Sequence edits to a minibinder against a Steinernema carpocapsae fungal lipase-type domain-containing protein

Target: MVEPLVEEGITVAVVGYDLATKRPLREVVDQVKRAVKFIVDYFPYVEITIGGHSAGGHLASLALSELPEIDRISTLVSICGVYELDDIVHTYIGRLIHLTSEMARNCSLDAAKLVQKFGDKPIVFLKSEFDAPRLKQQNLDLEGVLRSLGAKDLRSVEIPNVDHFSIIENLRFKNHSATRTLIEALGR

Starting binder: GRVRIYILRRRGSPAPVFVFPVDADDDDDEALLSMMSPGDDDELEIVVIDVDDDDDEVTVRRLV

Folding the sequences together gives this model.
């Protein structure tokens, strides 16, 4: 994914966070927040977008909503985000990451807080045509909640002929519709 | 815990920044370099930054 963005003159800051199998989810969120705070200070005079894929979409959104530096962020991009932690708590994945109901509540995105702080700025949802129906519905539900709470520039784009994973894999191709959509969301 | 940031850009360009979280299994410098085209290295800048969770300790390395 990095090559087409860099070719368009976009700086890519890849933030490596620890797996939730090895650290509590709250600590993972705090890692992302610490990285974003550093990046904001490191680039004081440029447009900054935060985005993420799947679990990363949740982490990006949550970190953004909790940071006082949210004013420095211009756009939020979600790519097939996974947001409903309560759906995970009682699954194999929830057991693997030791997710309790209390941790799920602690690390759930507060849509009202996000809109209060970021509702006047662009929020872009990229979704895959062939993602799981439950995941597609999660994204549509969140989009509806954000709109009802007053998000003023919310965009929802379904990318044809991709699934949950191939949407990110195809970002290596500069002419793929997912890649063109992302580049446009980044102001190019 | 410590968090690692890879900054990738064309050298010398003021540019919008896209921040993208990924899991730590991809923090190997070799795996990151394999994501780049082999044909245009003299205009590419890659910086690795480690940010500790206490006291804002930061380590900066340039790979290219």
């Amino acid at each position: 994914m990095v090559e087409p963005l860099v070719e368009e003159g976009i700086t890519v800051a890849v933030v490596g966070y620890d797996l939730a199998t090895k650290r509590p989810l709250r600590e993972v969120v705090d890692q992302v927040k610490r990285a974003v705070k550093f990046i904001v200070d490191y680039f004081p005079y440029v447009e900054i977008t935060i985005g993420g894929h799947s679990a990363g979409g949740h982490l990006a959104s949550l970190a953004l909503s909790e940071l006082p530096e949210i004013d420095r962020i211009s756009t939020l991009v979600s790519i097939c985000g996974v947001y409903e932690l309560d759906d995970i708590v009682h699954t194999y994945i929830g057991r693997l990451i030791h997710l309790t109901s209390e941790m799920a509540r602690n690390c759930s995105l507060d849509a009202a807080k996000l809109v209060q702080k970021f509702g006047d700025k662009p929020i872009v949802f990229l979704k895959s045509e062939f993602d799981a129906p439950r995941l597609k519905q999660q994204n549509l539900d969140l989009e509806g909640v954000l709109r009802s709470l007053g998000a003023k520039d919310l965009r929802s784009v379904e990318i044809p002929n991709v699934d949950h994973f191939s949407i990110i894999e195809n970002l290596r191709f500069k002419n793929h519709s997912a890649t063109r959509t992302l580049i446009e969301a980044l102001g190019r | 815990g410590r968090v690692r940031i890879y900054i990738l850009r064309r050298r010398g360009s003021p540019a919008p920044v896209f921040v993208f979280p990924v899991d730590a299994d991809d923090d190997d410098d070799e795996a990151l370099l394999s994501m780049m085209s082999p044909g245009d290295d003299d205009e590419l800048e890659i910086v690795v930054i480690d940010v500790d969770d206490d006291d804002d300790e930061v380590t900066v390395r340039r790979l290219v």

The site comprised a target strand (T11 to Y17), a neighboring strand (E47 to H53), the helix carrying Q31 to Y42, and nearby helical residues including L5, L182 and L186. Strands 1 and 2 of the 64-residue binder lay along the target strands, while strands 3 and 4 faced the helix. All structures and effects on binding were computed, not measured.

(1) Relative to the starting design, A15S/D23E seemed, in the prediction, to favor complex formation. Binder loop residue A15 had rested against target I10, whereas serine, with its added hydroxyl, hydrogen-bonded to target T11. In strand 2, the longer E23 kept the aspartate's packing against target Y17 and L19. Either edit could have been responsible, and both were carried into the running best.

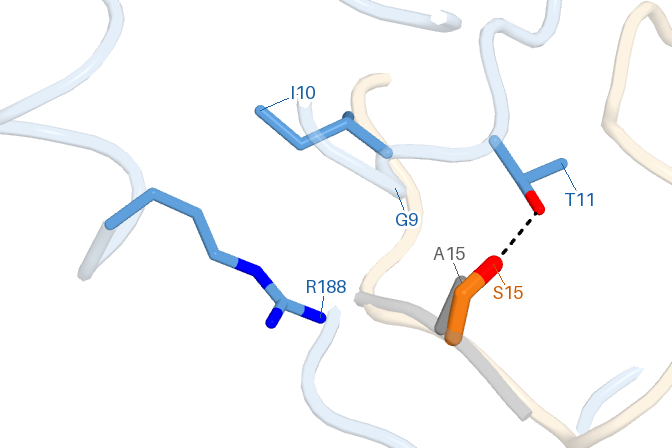
A15S near target I10 and T11, with the old side chain in gray, the new one in orange and target residues in blue. Throughout, dashed lines are the polar contacts of just the one model drawn; the discussion ignores those that don't recur across predictions.

(2) Under M35E, predicted affinity did not move appreciably. M35, in binder helix 1, had only grazed target M1, and glutamate made no lasting contact, so there was probably little to lose. The edit was not kept.

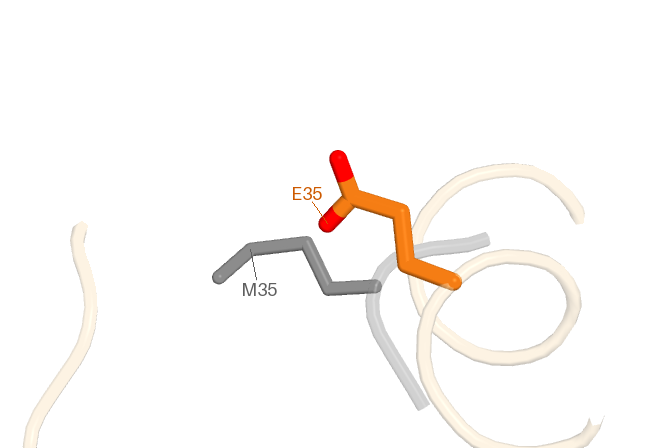
M35E, with no target residue close enough to draw.

(3) Per the model, M35R probably did not alter affinity. Arginine also failed to engage the target, and small gains elsewhere, such as binder D53 against target R34, made no evident difference. This peripheral position tolerated either charge, and methionine stayed.

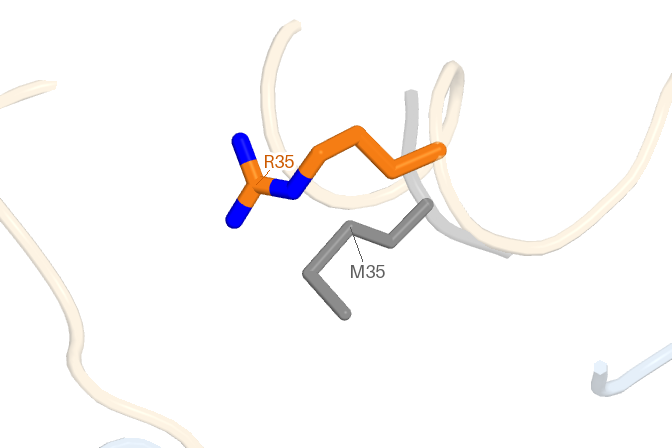
M35R, with no target residue within drawing range.

(4) R4H/F18D was expected to weaken binding greatly. The variant could not be placed reliably on the target. Binder R4, in strand 1, had paired through its backbone with target G16, while F18, in strand 2, had packed against target L5, T49, G51, L182 and L186. Putting a charge into that largely nonpolar pocket was a plausible cause, although R4H was not tested alone. Both edits were discarded.

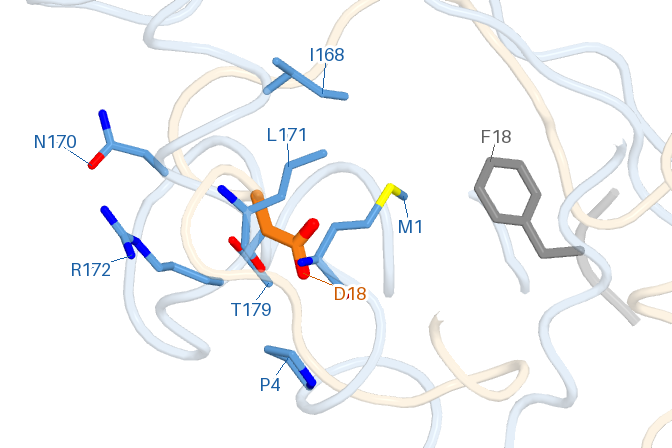
F18D, with the variant laid onto the earlier design's pose, near target M1, P4, I168 and L171.

(5) I7V/P14L: essentially no change in predicted binding. In strand 1, the shorter V7 kept contact with target F43 but no longer reached Y42. Binder loop position 14 only brushed target V46, whether proline or leucine. The running best was unchanged.

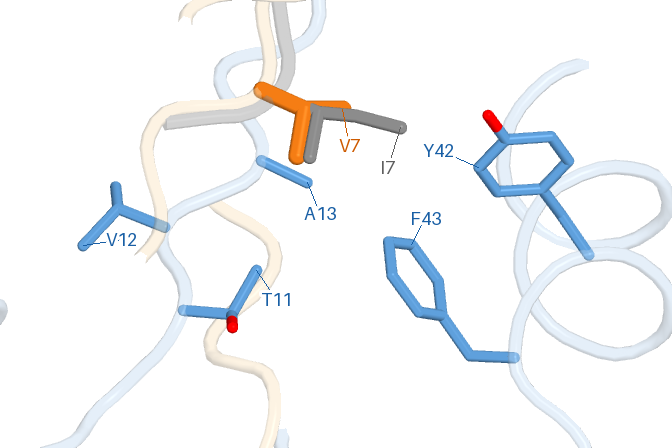
I7V beside target A13, Y42 and F43.

(6) With I46L made, the binder was predicted to bind better. Neither isomer at this strand 3 position contacted the target steadily. Elsewhere, binder I7, L8 and M36 gained packing against target A13, V6 and V12, respectively, while binder V51 lost target R34. The effect was presumably indirect, perhaps through the binder's own packing. This variant became the running best.

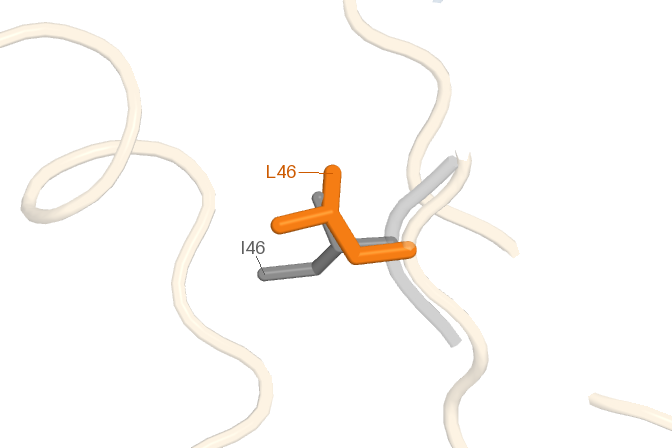
I46L, with no target residue near enough to show.

(7) Relative to the running best, F18E/L32W seemed to disfavor the modelled complex strongly. E18 kept its backbone hydrogen bonds to target T11 and A13 and its packing on T49, but lost M1, L5, G51, L182 and L186. In binder helix 1, W32 packed against target V14, which leucine had hardly reached. As in variant 4, an acid in place of the aromatic ring was the likelier cause, and the pair was dropped.

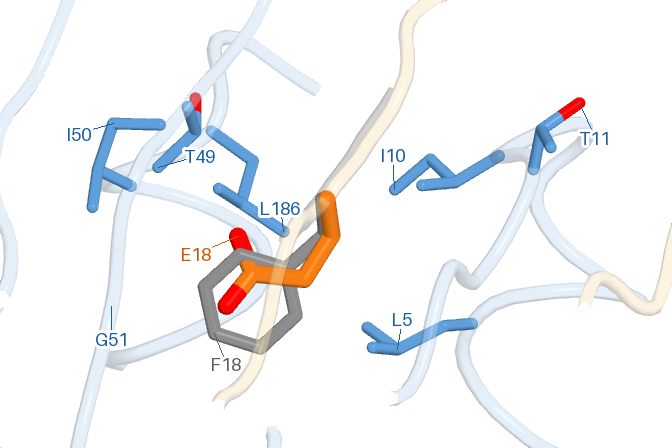
F18E among target L5, T49, G51 and L186.

(8) Under D29E/D56G, predicted affinity moved upward. Neither position, in binder helix 1 and strand 4 respectively, had stable target contacts before or after. However, binder D53 gained a salt bridge to target R23 and a hydrogen bond to Q31, while also approaching the like-charged D18. A repositioning of its loop may have outweighed that repulsion and the loss of a few other contacts. Both edits were carried forward.

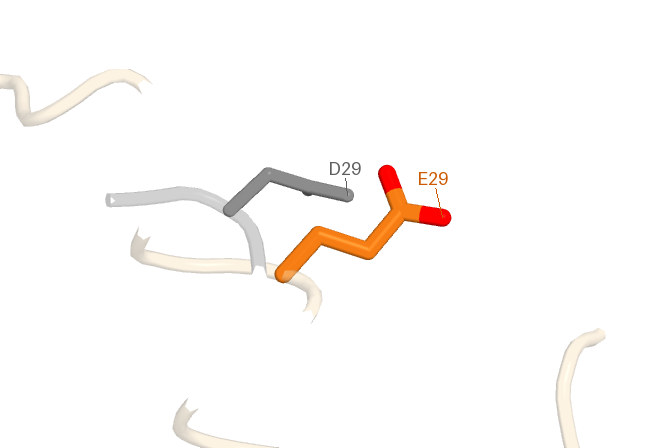
D29E, with the old binder laid onto the new pose and no target residue close enough to draw.

(9) Per the model, P21A/E23N probably lowered affinity. In strand 2, A21 gained a backbone hydrogen bond to target G51 and still touched Y17, but lost the proline's contact with V32. N23 packed against target Y17 and L19, as glutamate had. Loss of the ring or of the longer, charged side chain could each have mattered. Neither edit was retained.

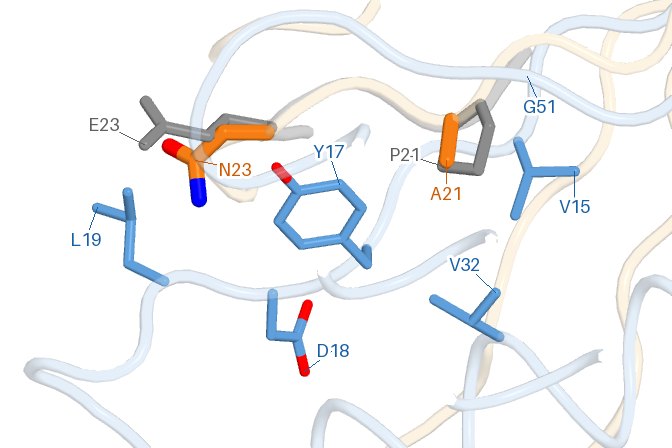
P21A/E23N near target Y17, L19, V32 and G51.

(10) Y6L was expected to leave binding about the same. Both residues paired with target V14 through the backbone of binder strand 1, an interaction that needs no aromatic side chain. Tyrosine remained in the running best.

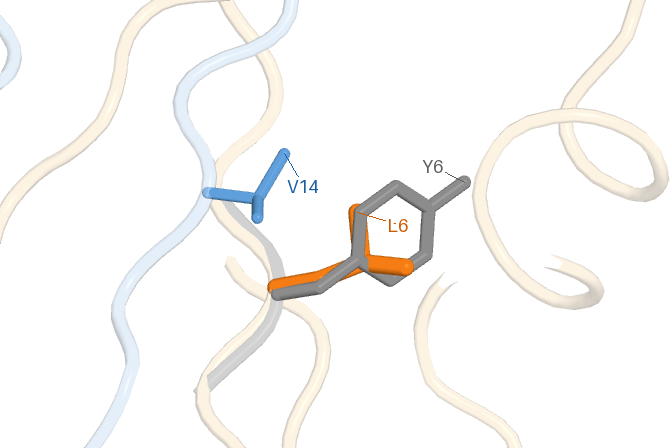
Y6L beside target V14.

(11) V17P: a worse binder, by prediction. In strand 2, proline kept the packing against target T11, F43 and I48 and the backbone bond to T49, but lost the one to E47, consistent with its lack of an amide hydrogen. Neighboring binder P16 also lost its pairing with target T11 and its contact with R188. The strand pairing had apparently frayed, and the edit was rejected.

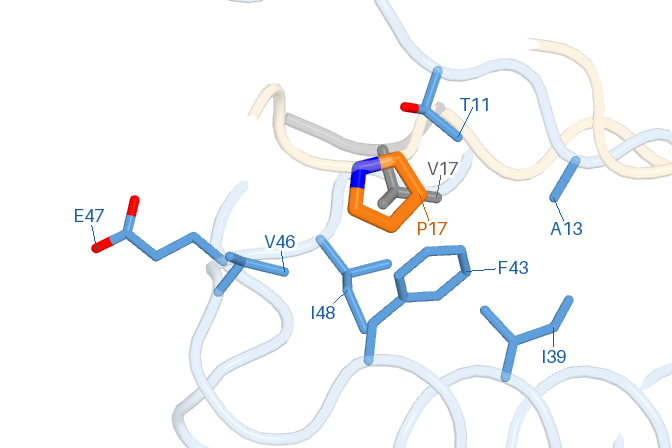
V17P near target T11, F43, E47 and I48.

(12) With Y6P/F20S made, the binder was predicted to bind worse. Binder F20, in strand 2, had packed against target M1, G51, G52, H53 and I168. Serine lost that packing, keeping the backbone pairing with target A13 and V15 and adding a hydrogen bond to the G51 backbone. Binder P6 still paired with target V14 and also packed against it. A vacated pocket was a likely cost, though proline may also have strained strand 1. Neither edit was kept.

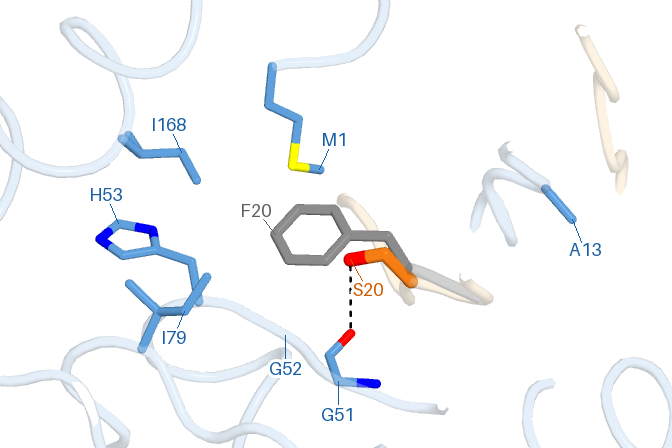
F20S among target M1, G51, G52, H53 and I168.

(13) Relative to the running best, F18Q/V22L seemed to disfavor the computed complex. Q18 retained its backbone pairing and touched target T49 and L186, but lost M1, L5, G51 and L182. Further along strand 2, L22 reproduced valine's packing on target V14 and pairing with V15 and Y17. The result suggested that even a neutral polar residue suited the pocket poorly, although V22L may have contributed. The variant was set aside.

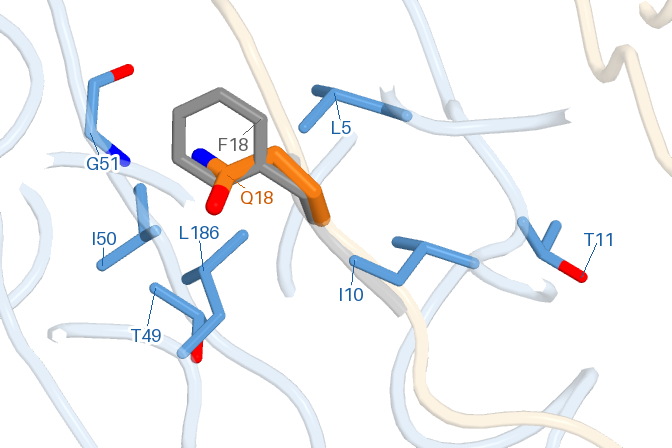
F18Q among target L5, T49, G51 and L186.

(14) Under E23D/V47I, predicted affinity moved downward. Binder D23 kept the packing against target Y17 and L19 and added a hydrogen bond to Y17, while position 47, in strand 3, only skimmed target Y42 with either residue. These contacts did not explain the decline. Together with variants 1 and 9, it hinted at a preference for glutamate at 23, which stayed, as did V47.

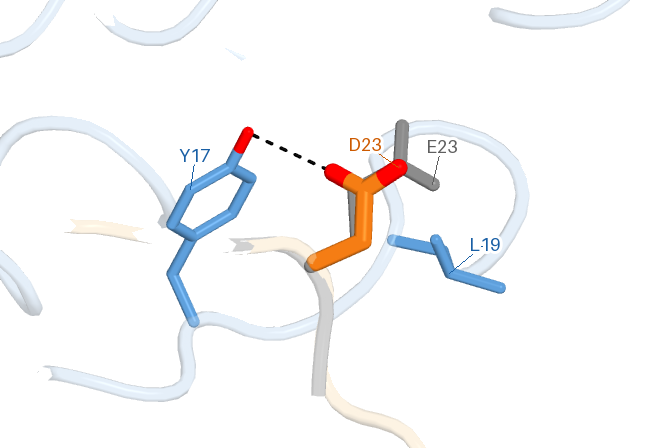
E23D beside target Y17 and L19.

(15) Per the model, A31E/V51I probably did not alter affinity. Position 31, in binder helix 1, made no persistent target contact with either residue. In strand 3, I51 kept valine's packing on target F38 but not on R34, suggesting that the extra bulk offered no advantage. The running best stood.

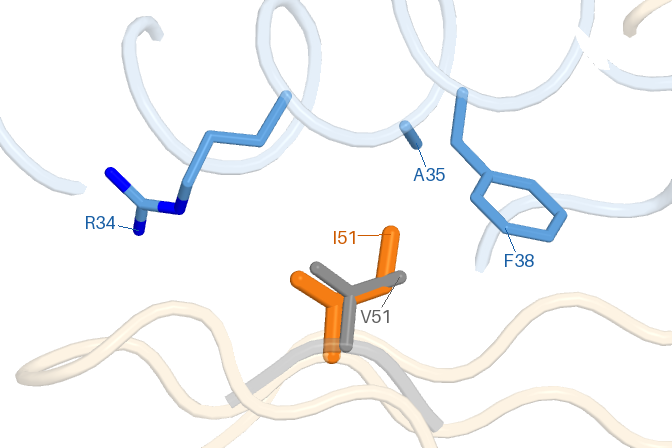
V51I near target R34, A35 and F38.

(16) P16E/V22L was expected to weaken binding greatly. Binder loop residue E16 kept the backbone bond to target T11, packed against L186 and formed a salt bridge with R188, on which proline had rested. L22 again matched valine's contacts. Elsewhere, binder I5, V17 and D53 lost contacts with target V15, I48 and Q31, respectively. Proline's rigidity may have been worth more than an ion pair, but V22L was not tested separately. Both edits were discarded.

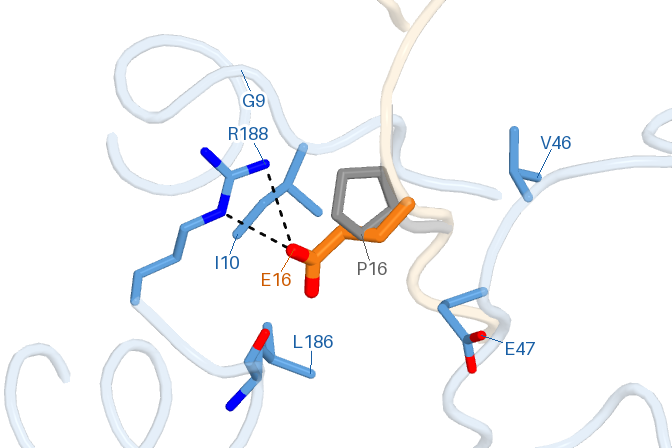
P16E near target I10, E47, L186 and R188.

The best design overall was variant 8, carrying A15S/D23E/D29E/I46L/D56G. It had a confidently modelled interface and was predicted to bind far better than the starting design.

Final binder: GRVRIYILRRRGSPSPVFVFPVEADDDDEEALLSMMSPGDDDELELVVIDVDDDDGEVTVRRLV

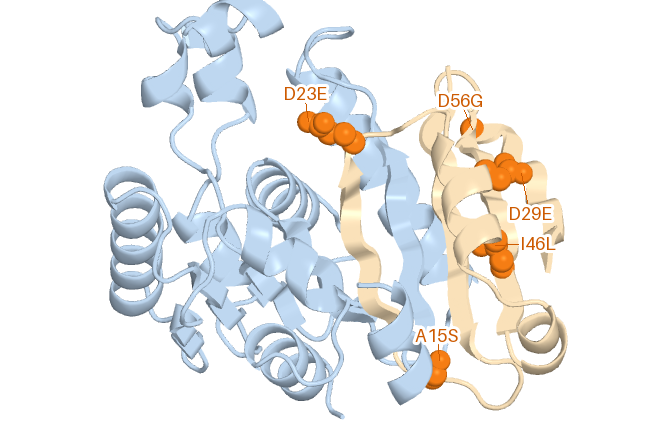
The final complex, with the target in pale blue, the binder in pale orange and side chains that differ from the start as orange spheres.

Overall, the predictions favored a binder that completed the target's sheet, with backbone pairing from binder positions 4, 6, 8, 16 to 20, 22 and 24. Along strand 2 they favored large aromatic side chains at 18 and 20, filling the pockets by target L5, L182 and L186 and by M1, H53 and I168, and a nonpolar residue able to donate a backbone hydrogen bond at 17. Aliphatic binder residues I5, I7, V19, I49 and V51 covered the target surface around F38, I39, Y42 and F43. At the edges, the preferred design had S15 bonded to target T11, E23 against target Y17 and L19, and D53 near target R23 and R34. The predictions argued against proline at 17 and, on evidence from paired edits, against polar or charged residues at 18, serine at 20, and replacing P16 or P21. Added polar contacts did not by themselves signal improvement, whereas some edits away from the interface did improve predicted binding.